Client: What stands out at this site?

Consultant: A tryptophan near the chain's end, closing a long, mostly hydrophobic helical face.

Client: The protein is a WXG100 family type VII secretion target from Amycolatopsis vancoresmycina: SWLMEHVGPLKDALNGLTGNADEIAAQSETWANVAKELGSVSSDLTDAVKADLQSWSGPASDAYRQRGQDVATTLQAAQKGCEGASSGVKTAGEVVAAVRTLVRDIISELVGHLISWA

My starting minibinder has two helices: SELLKIIDAKYDRVVKLIKLVKDLIDKLEKKVEEEEDDGDDDEASEALRAAIRAAKRTYAILESLKRKIREIAEFVEEES

Backbone model:
Amino acid sequence: SWLMEHVGPLKDALNGLTGNADEIAAQSETWANVAKELGSVSSDLTDAVKADLQSWSGPASDAYRQRGQDVATTLQAAQKGCEGASSGVKTAGEVVAAVRTLVRDIISELVGHLISWA
Amino acid sequence: SELLKIIDAKYDRVVKLIKLVKDLIDKLEKKVEEEEDDGDDDEASEALRAAIRAAKRTYAILESLKRKIREIAEFVEEES
Repeated sequence: SWLMEHVGPLKDALNGLTGNADEIAAQSETWANVAKELGSVSSDLTDAVKADLQSWSGPASDAYRQRGQDVATTLQAAQKGCEGASSGVKTAGEVVAAVRTLVRDIISELVGHLISWA
Repeated sequence: SELLKIIDAKYDRVVKLIKLVKDLIDKLEKKVEEEEDDGDDDEASEALRAAIRAAKRTYAILESLKRKIREIAEFVEEES
């Protein structure tokens, strides 16, 4: 019947929304983990440079300090980039998941009323 | 009719969801532009682009749902 022909596509739409939300959530967690790893590497590098410089001085040690600082700064910028991406992907996941829930409620209510009407 | 009022309310809710997702897409695209201004493409920009693609798929699904609800409303109006 006409009703059965239109209920199927509504359910297909809901299934499509479910897959999208799950995919986005997984990506957000991945990028949060990458940001954590970059922060750990930056911290370890900073600590290692400080330890090396405790017993070392002169122009070569000054150059080493500058290189260490440059690399640490680069890692911290990458960390911030990954945190920004994680936050944006997390927000997208939350929005898509909320949309899925609201659409499910819309479809369930519509179908129930149409069945009662018919 | 009470059924038509319910259908119209659900139609309006879908329209609001479309606007919400469109606003999300705009924000994500702005974030991608900020990442690309820093120079090299990287995996962070690709993650945002993947999120944009998923949000655009959601937008397309919502547009299709909106049209289906309208079709249902028209059928009910003709039969009542």

Consultant: All structures and outcomes here come from computer prediction, so real binding may differ.

Client: Take A44→F, T58→Q and I69→V. Binder A44 grazes target W31, T58 touches target L17 and hydrogen-bonds to N20, and I69 meets target L110.

Consultant: That design is inferior by the score. F44 and Q58 reach more surface, but the hydrogen bond goes and V69 hardly reaches L110, which may outweigh the gains.

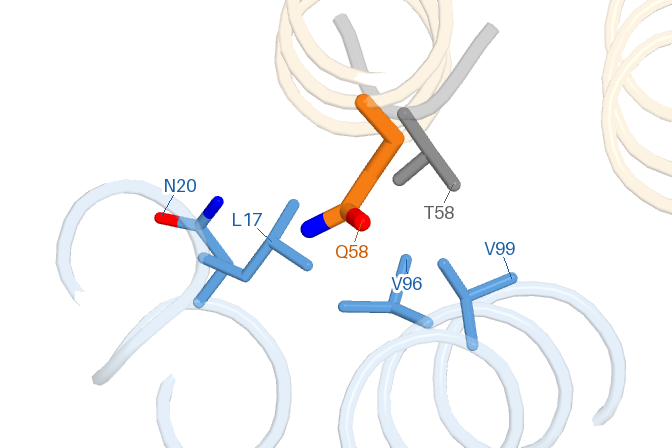
T58→Q beside target L17, N20, V96 and V99, with the old side chain gray, the new orange and target residues blue. Only one of the repeated predictions is pictured each time, with dashes for its possible hydrogen bonds; the description keeps to bonds found in a majority of the models.

Client: What about K10→N, V14→D and L48→I? K10 forms a salt bridge with target E109, V14 touches target I106, and L48 lies against target A85 and G88.

Consultant: The swaps are predicted to be severely damaging, leaving no reliable pose. Removing the bridge and putting charge against I106 are both plausible causes.

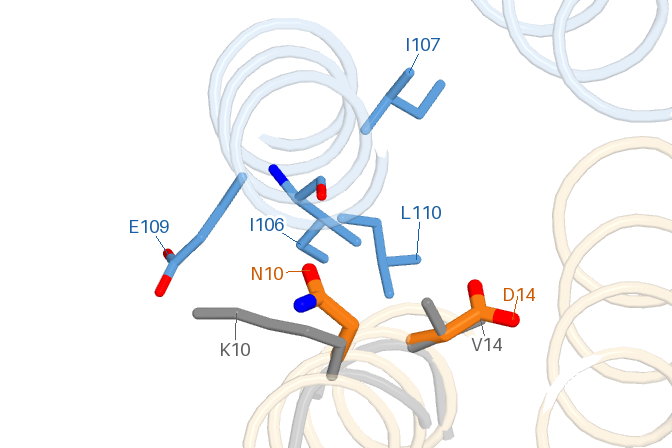
K10→N and V14→D overlaid near target I106, E109 and L110.

Client: And V14→A, L62→I and E71→D? The originals meet target I106, V99 and, faintly, H6.

Consultant: Far inferior by the score, with no convincing placement. Alanine's shorter reach or isoleucine's different branching could spoil the hydrophobic fit.

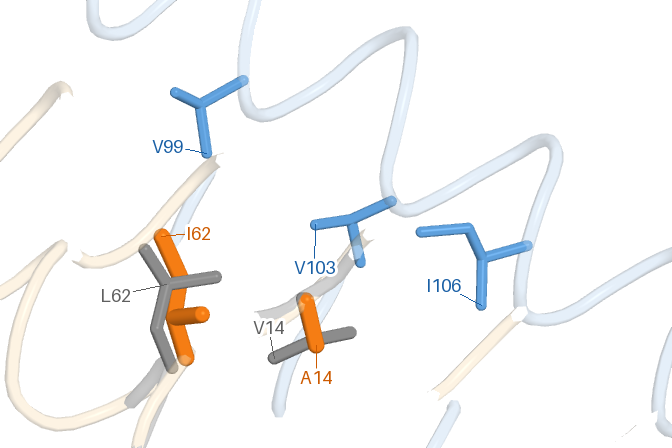
L62→I and V14→A overlaid near target V99, V103 and I106.

Client: Consider L48→G, A51→V and E79→Q, replacing contacts with target A85 and G88, V89, and W117, respectively.

Consultant: They are predicted to destabilize the complex. V51 adds target I24 and Q27, and Q79 keeps W117, but glycine abandons leucine's contacts and may loosen the helix.

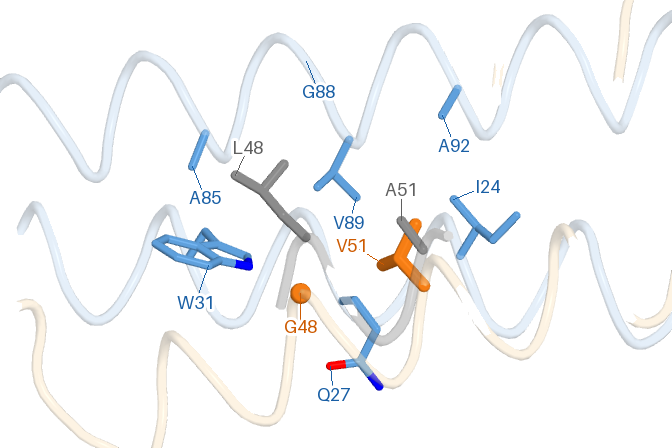
A51→V and L48→G amid target I24, Q27, A85, G88 and V89.

Client: How about V14→L, E35→F and E71→D? V14 rests on target I106; the glutamates skim target G81 and H6.

Consultant: They are predicted to be tolerated, without gain, so the starting sequence remains the working design. F35 covers target G81 and A85, perhaps offsetting L14's looser contact.

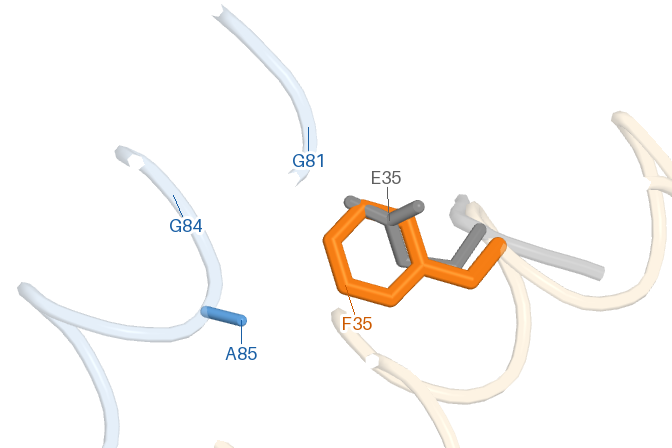
E35→F beside target G81, G84 and A85.

Client: Suppose I7→V, L28→A and A44→G. I7 touches target L110, L28 target G88, and A44 brushes target W31.

Consultant: This comes out inferior by the score. V7 retains L110, but A28 loses contact and G44 only grazes target A85. The smaller side chains probably leave gaps.

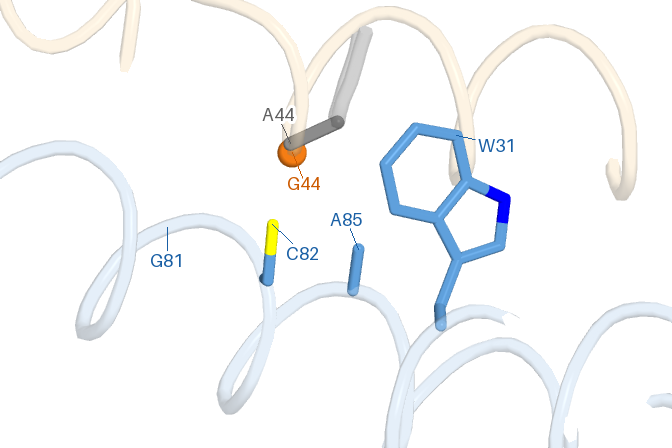
A44→G near target W31, G81 and A85.

Client: Then L24→A, A44→P and A55→L? L24 covers target A92 and V95, A44 skims target W31, and A55 has no lasting contact.

Consultant: Superior by the score, this becomes the working design. P44 settles against target W31 and G81. L55 covers A92 and V95 while A24 keeps only V95, suggesting that one helix takes over packing from the other.

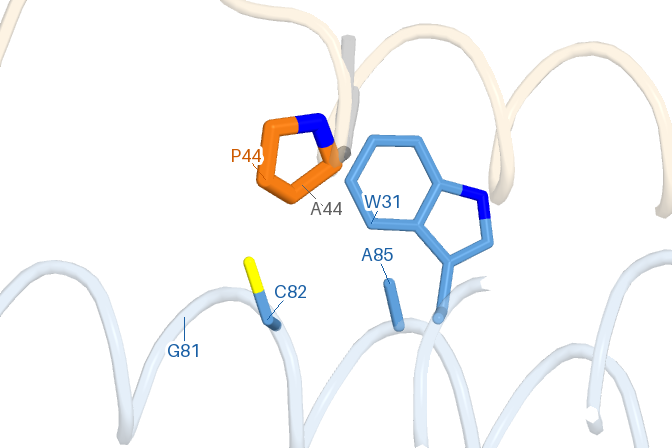
A44→P near target W31, G81 and C82.

Client: What of L20→K, L48→M and L65→I? L20 grazes target V95, L48 meets target A85 and G88, and L65 spans target A13, V103 and I107.

Consultant: The design is level by the score and is not kept. K20 makes no steady contact, M48 keeps A85 and I65 keeps A13. The contacts don't explain why those losses cost so little.

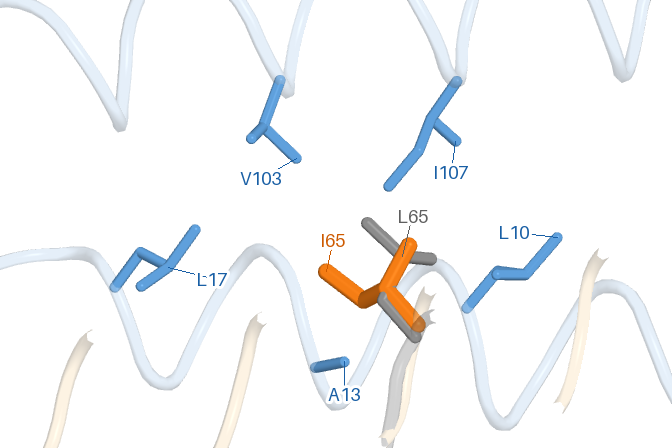
L65→I among target A13, V103 and I107.

Client: Take V14→T, E43→Y and A51→W, where the originals touch target I106, W31 and V89.

Consultant: Severe damage is predicted, and no dependable pose emerges. Tryptophan may overfill alanine's space, while threonine brings a hydroxyl to a hydrophobic contact.

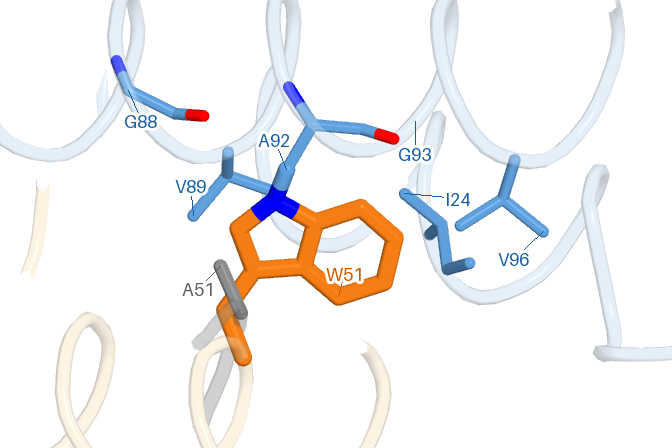
A51→W near target I24, G88, V89 and A92.

Client: And L17→W, P44→Y and L62→Y? Binder L17 meets target L102, P44 target W31 and G81, and L62 target V99.

Consultant: They are predicted to destabilize the complex greatly, leaving its arrangement uncertain. The large rings may simply not fit between the helices.

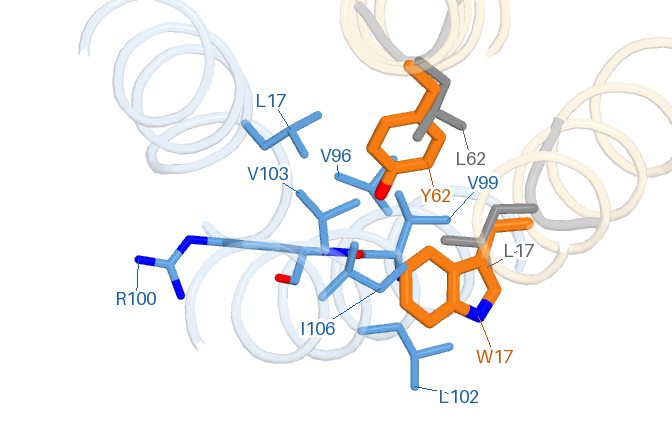
Binder L17→W and L62→Y overlaid near target V99, L102 and V103.

Client: How do E35→L, E43→G and K68→T fare? E35 skims target G81, E43 touches target W31, and K68 target P9.

Consultant: They are predicted to be tolerated, and the working design stands. L35 packs against G81, while G43 barely reaches W31 and T68 brushes target H6 and L10. Gains and losses may cancel.

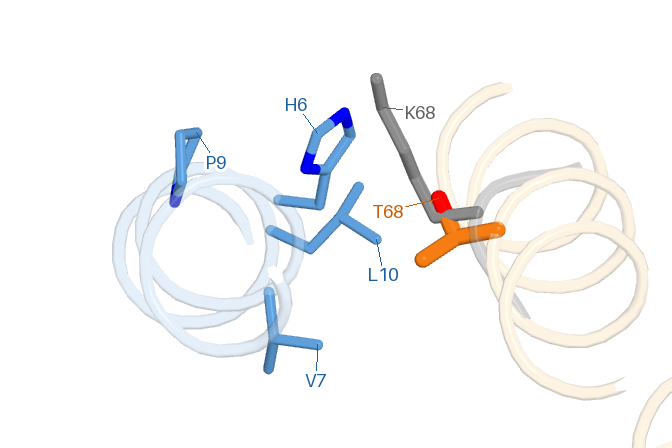
K68→T near target H6, P9 and L10.

Client: Consider L28→W, L55→R and V76→Y, whose originals contact target G88, A92 and V95, and W117, respectively.

Consultant: By the score it is far inferior, with no trustworthy pose. Arginine would put charge on a hydrophobic patch, and the rings could crowd their neighbors.

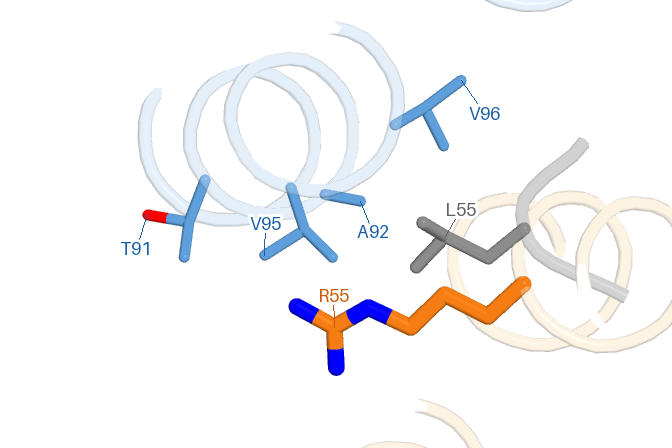
L55→R near target T91, A92 and V95.

Client: What about L28→D, K31→I and T58→E? L28 lies on target G88, K31 grazes target G84, and T58 touches target L17 and V99.

Consultant: This is predicted to be advantageous and becomes the working design. D28 keeps G88, I31 packs on G84, and E58 meets target L17 and V96. Binder K27 gains a hydrogen bond to target T91, possibly because D28 helps orient it.

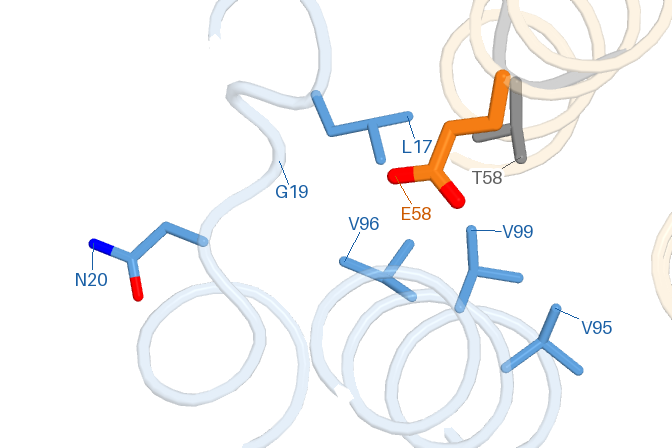
T58→E among target L17, V96 and V99.

Client: Suppose D28→L, E35→D and E43→D. D28 touches target G88, E35 skims target G81, and E43 meets target W31.

Consultant: Those are predicted to destabilize the complex. L28 still contacts G88, but D35 and D43 only graze their partners. Shorter reach may matter, as may losing the charge at 28.

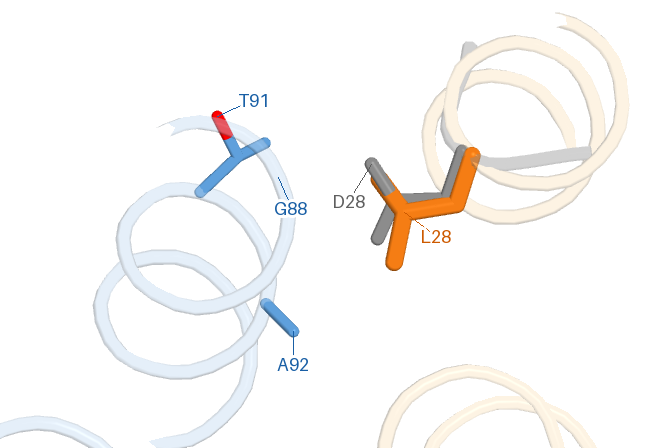
D28→L beside target G88, T91 and A92.

Client: Then E58→N, K68→A and F75→M? E58 contacts target L17 and V96, K68 target H6 and P9, and F75 target W2 and W117.

Consultant: The combination is predicted to be very damaging, with no credible placement. Losing the ring that joins both tryptophans is one suspect, though no swap is isolated.

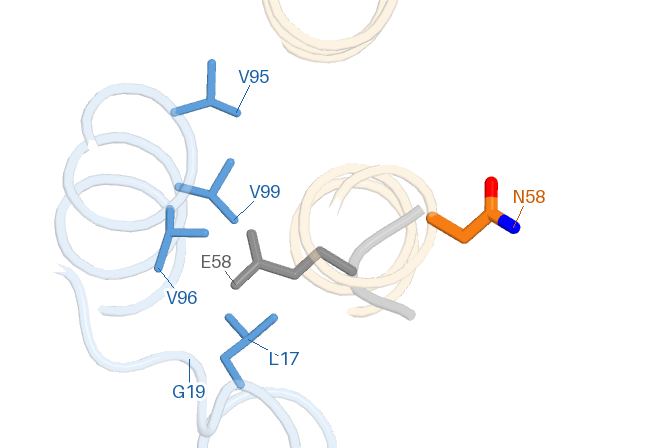
E58→N overlaid near target L17, V96 and V99.

Client: And I7→V, L17→F and E58→W? I7 meets target L110, binder L17 target L102, and E58 target L17 and V96.

Consultant: Far inferior by the score. F17 adds target A98 and V99, and W58 reaches as far as target V103. Yet binder R13 and V14 lose target I106, so the rings may wedge the helices apart.

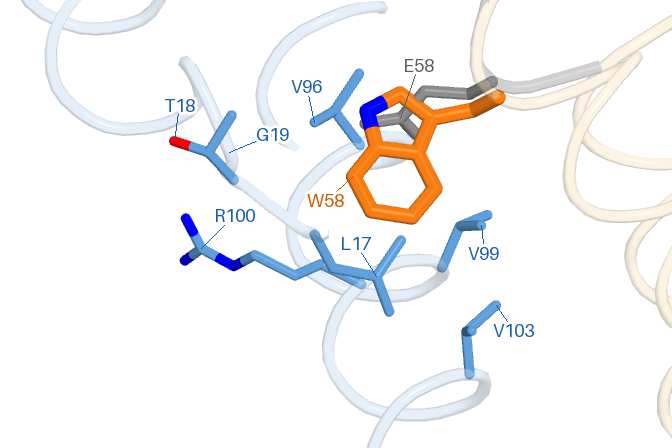
E58→W among target L17, V96, V99, R100 and V103.

Client: What of R13→Q, E35→K and P44→L? R13 touches target I106, E35 skims target G81, and P44 meets target W31 and C82.

Consultant: They are predicted to be damaging. The binder shifts: Q13 moves to target L102, K35 loses contact, and L44 adds G81. Binder K10's salt bridge to target E109 breaks, which probably contributes.

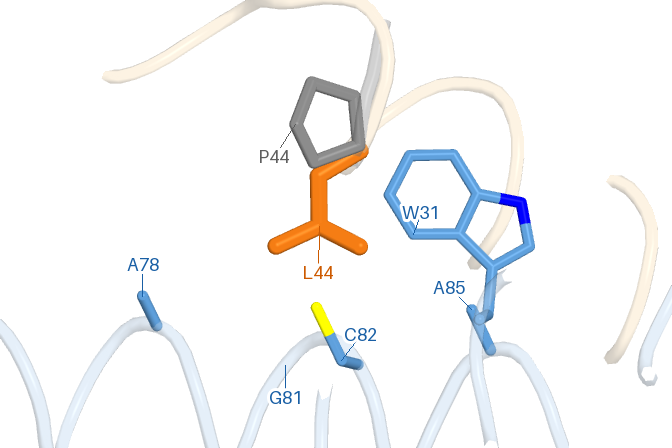
P44→L near target W31, G81 and C82, with the old binder overlaid on the new pose.

Client: Take K10→R, L55→W and E58→L. K10 pairs with target E109, L55 covers target A92 and V95, and E58 touches target L17 and V96.

Consultant: Strong destabilization is predicted, with no reliable pose. Arginine preserves the charge, so tryptophan's bulk or the change at 58 seems likelier to be responsible.

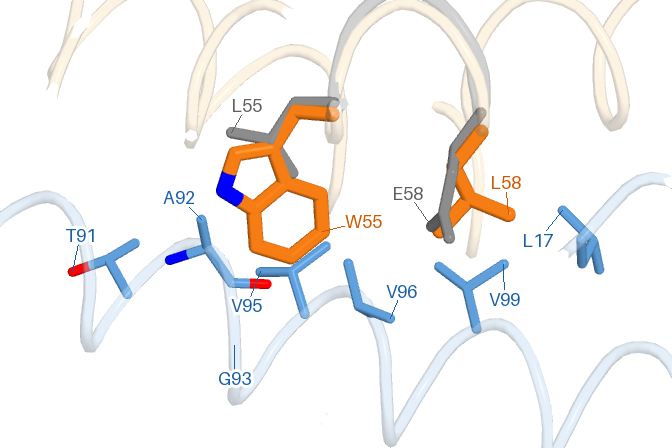
L55→W and E58→L overlaid near target L17, A92, V95 and V96.

Client: How about E35→M, A54→I and K68→T? E35 grazes target G81, A54 has no steady partner, and K68 touches target H6 and P9.

Consultant: This is superior by the score and is kept. M35 packs on target G81, I54 on I24 and T68 on L10. Binder R57 gains hydrogen bonds to target T18 and the G16 backbone. K68→T also appeared in a neutral design, so the added hydrophobic coverage at 35 and 54 may matter more.

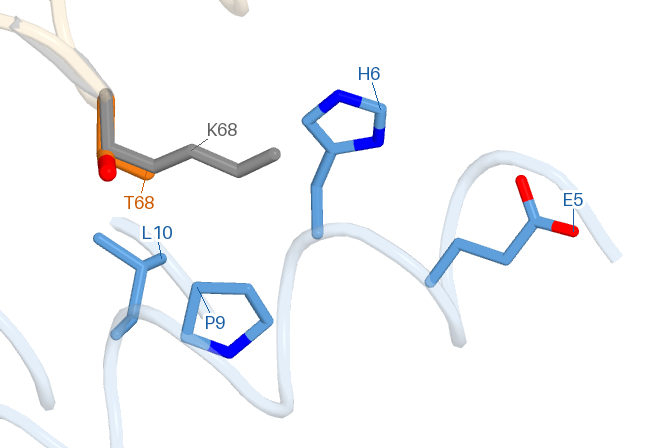
K68→T beside target H6, P9 and L10.

Client: Which design is best overall?

Consultant: That one, which is far superior to the start by the score and has a confidently predicted interface: SELLKIIDAKYDRVVKLIKLVKDAIDKDEKIVEEMEDDGDDDEPSEALRAAIRILKREYAILESLKRTIREIAEFVEEES

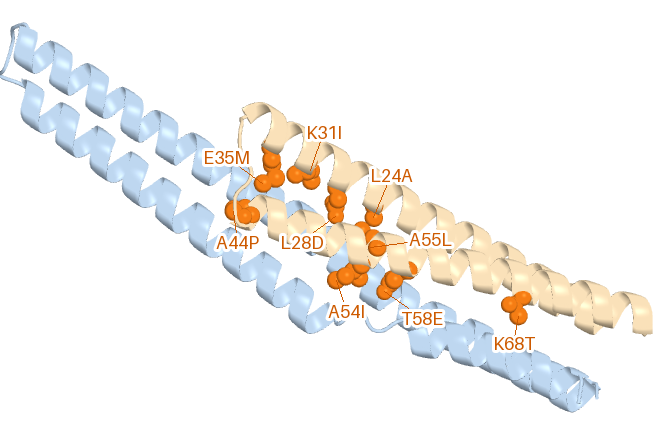
The final complex, target pale blue and binder pale orange, with changed side chains as orange spheres.

Client: So what does this target want?

Consultant: The predictions favor a long hydrophobic strip. Binder L3, I72, F75 and V76 gather around target W2, L114 and W117. Medium aliphatic residues at binder 14, 17, 55, 62 and 65 cover the middle, from target A92 to I106. Compact P44 and A51 suit target W31 and V89, while I31, M35 and I54 extend the coverage.

Among polar residues, they favor binder K10 pairing with target E109, K27 bonding to target T91 and R57 to the target's G16–T18 loop, alongside acidic side chains at 28 and 58.

They disfavor large rings at binder 17, 51, 55, 58 and 62, small or polar replacements at 14, and glycine at 44 or 48. Since the swaps came in groups, each of these preferences is an inference.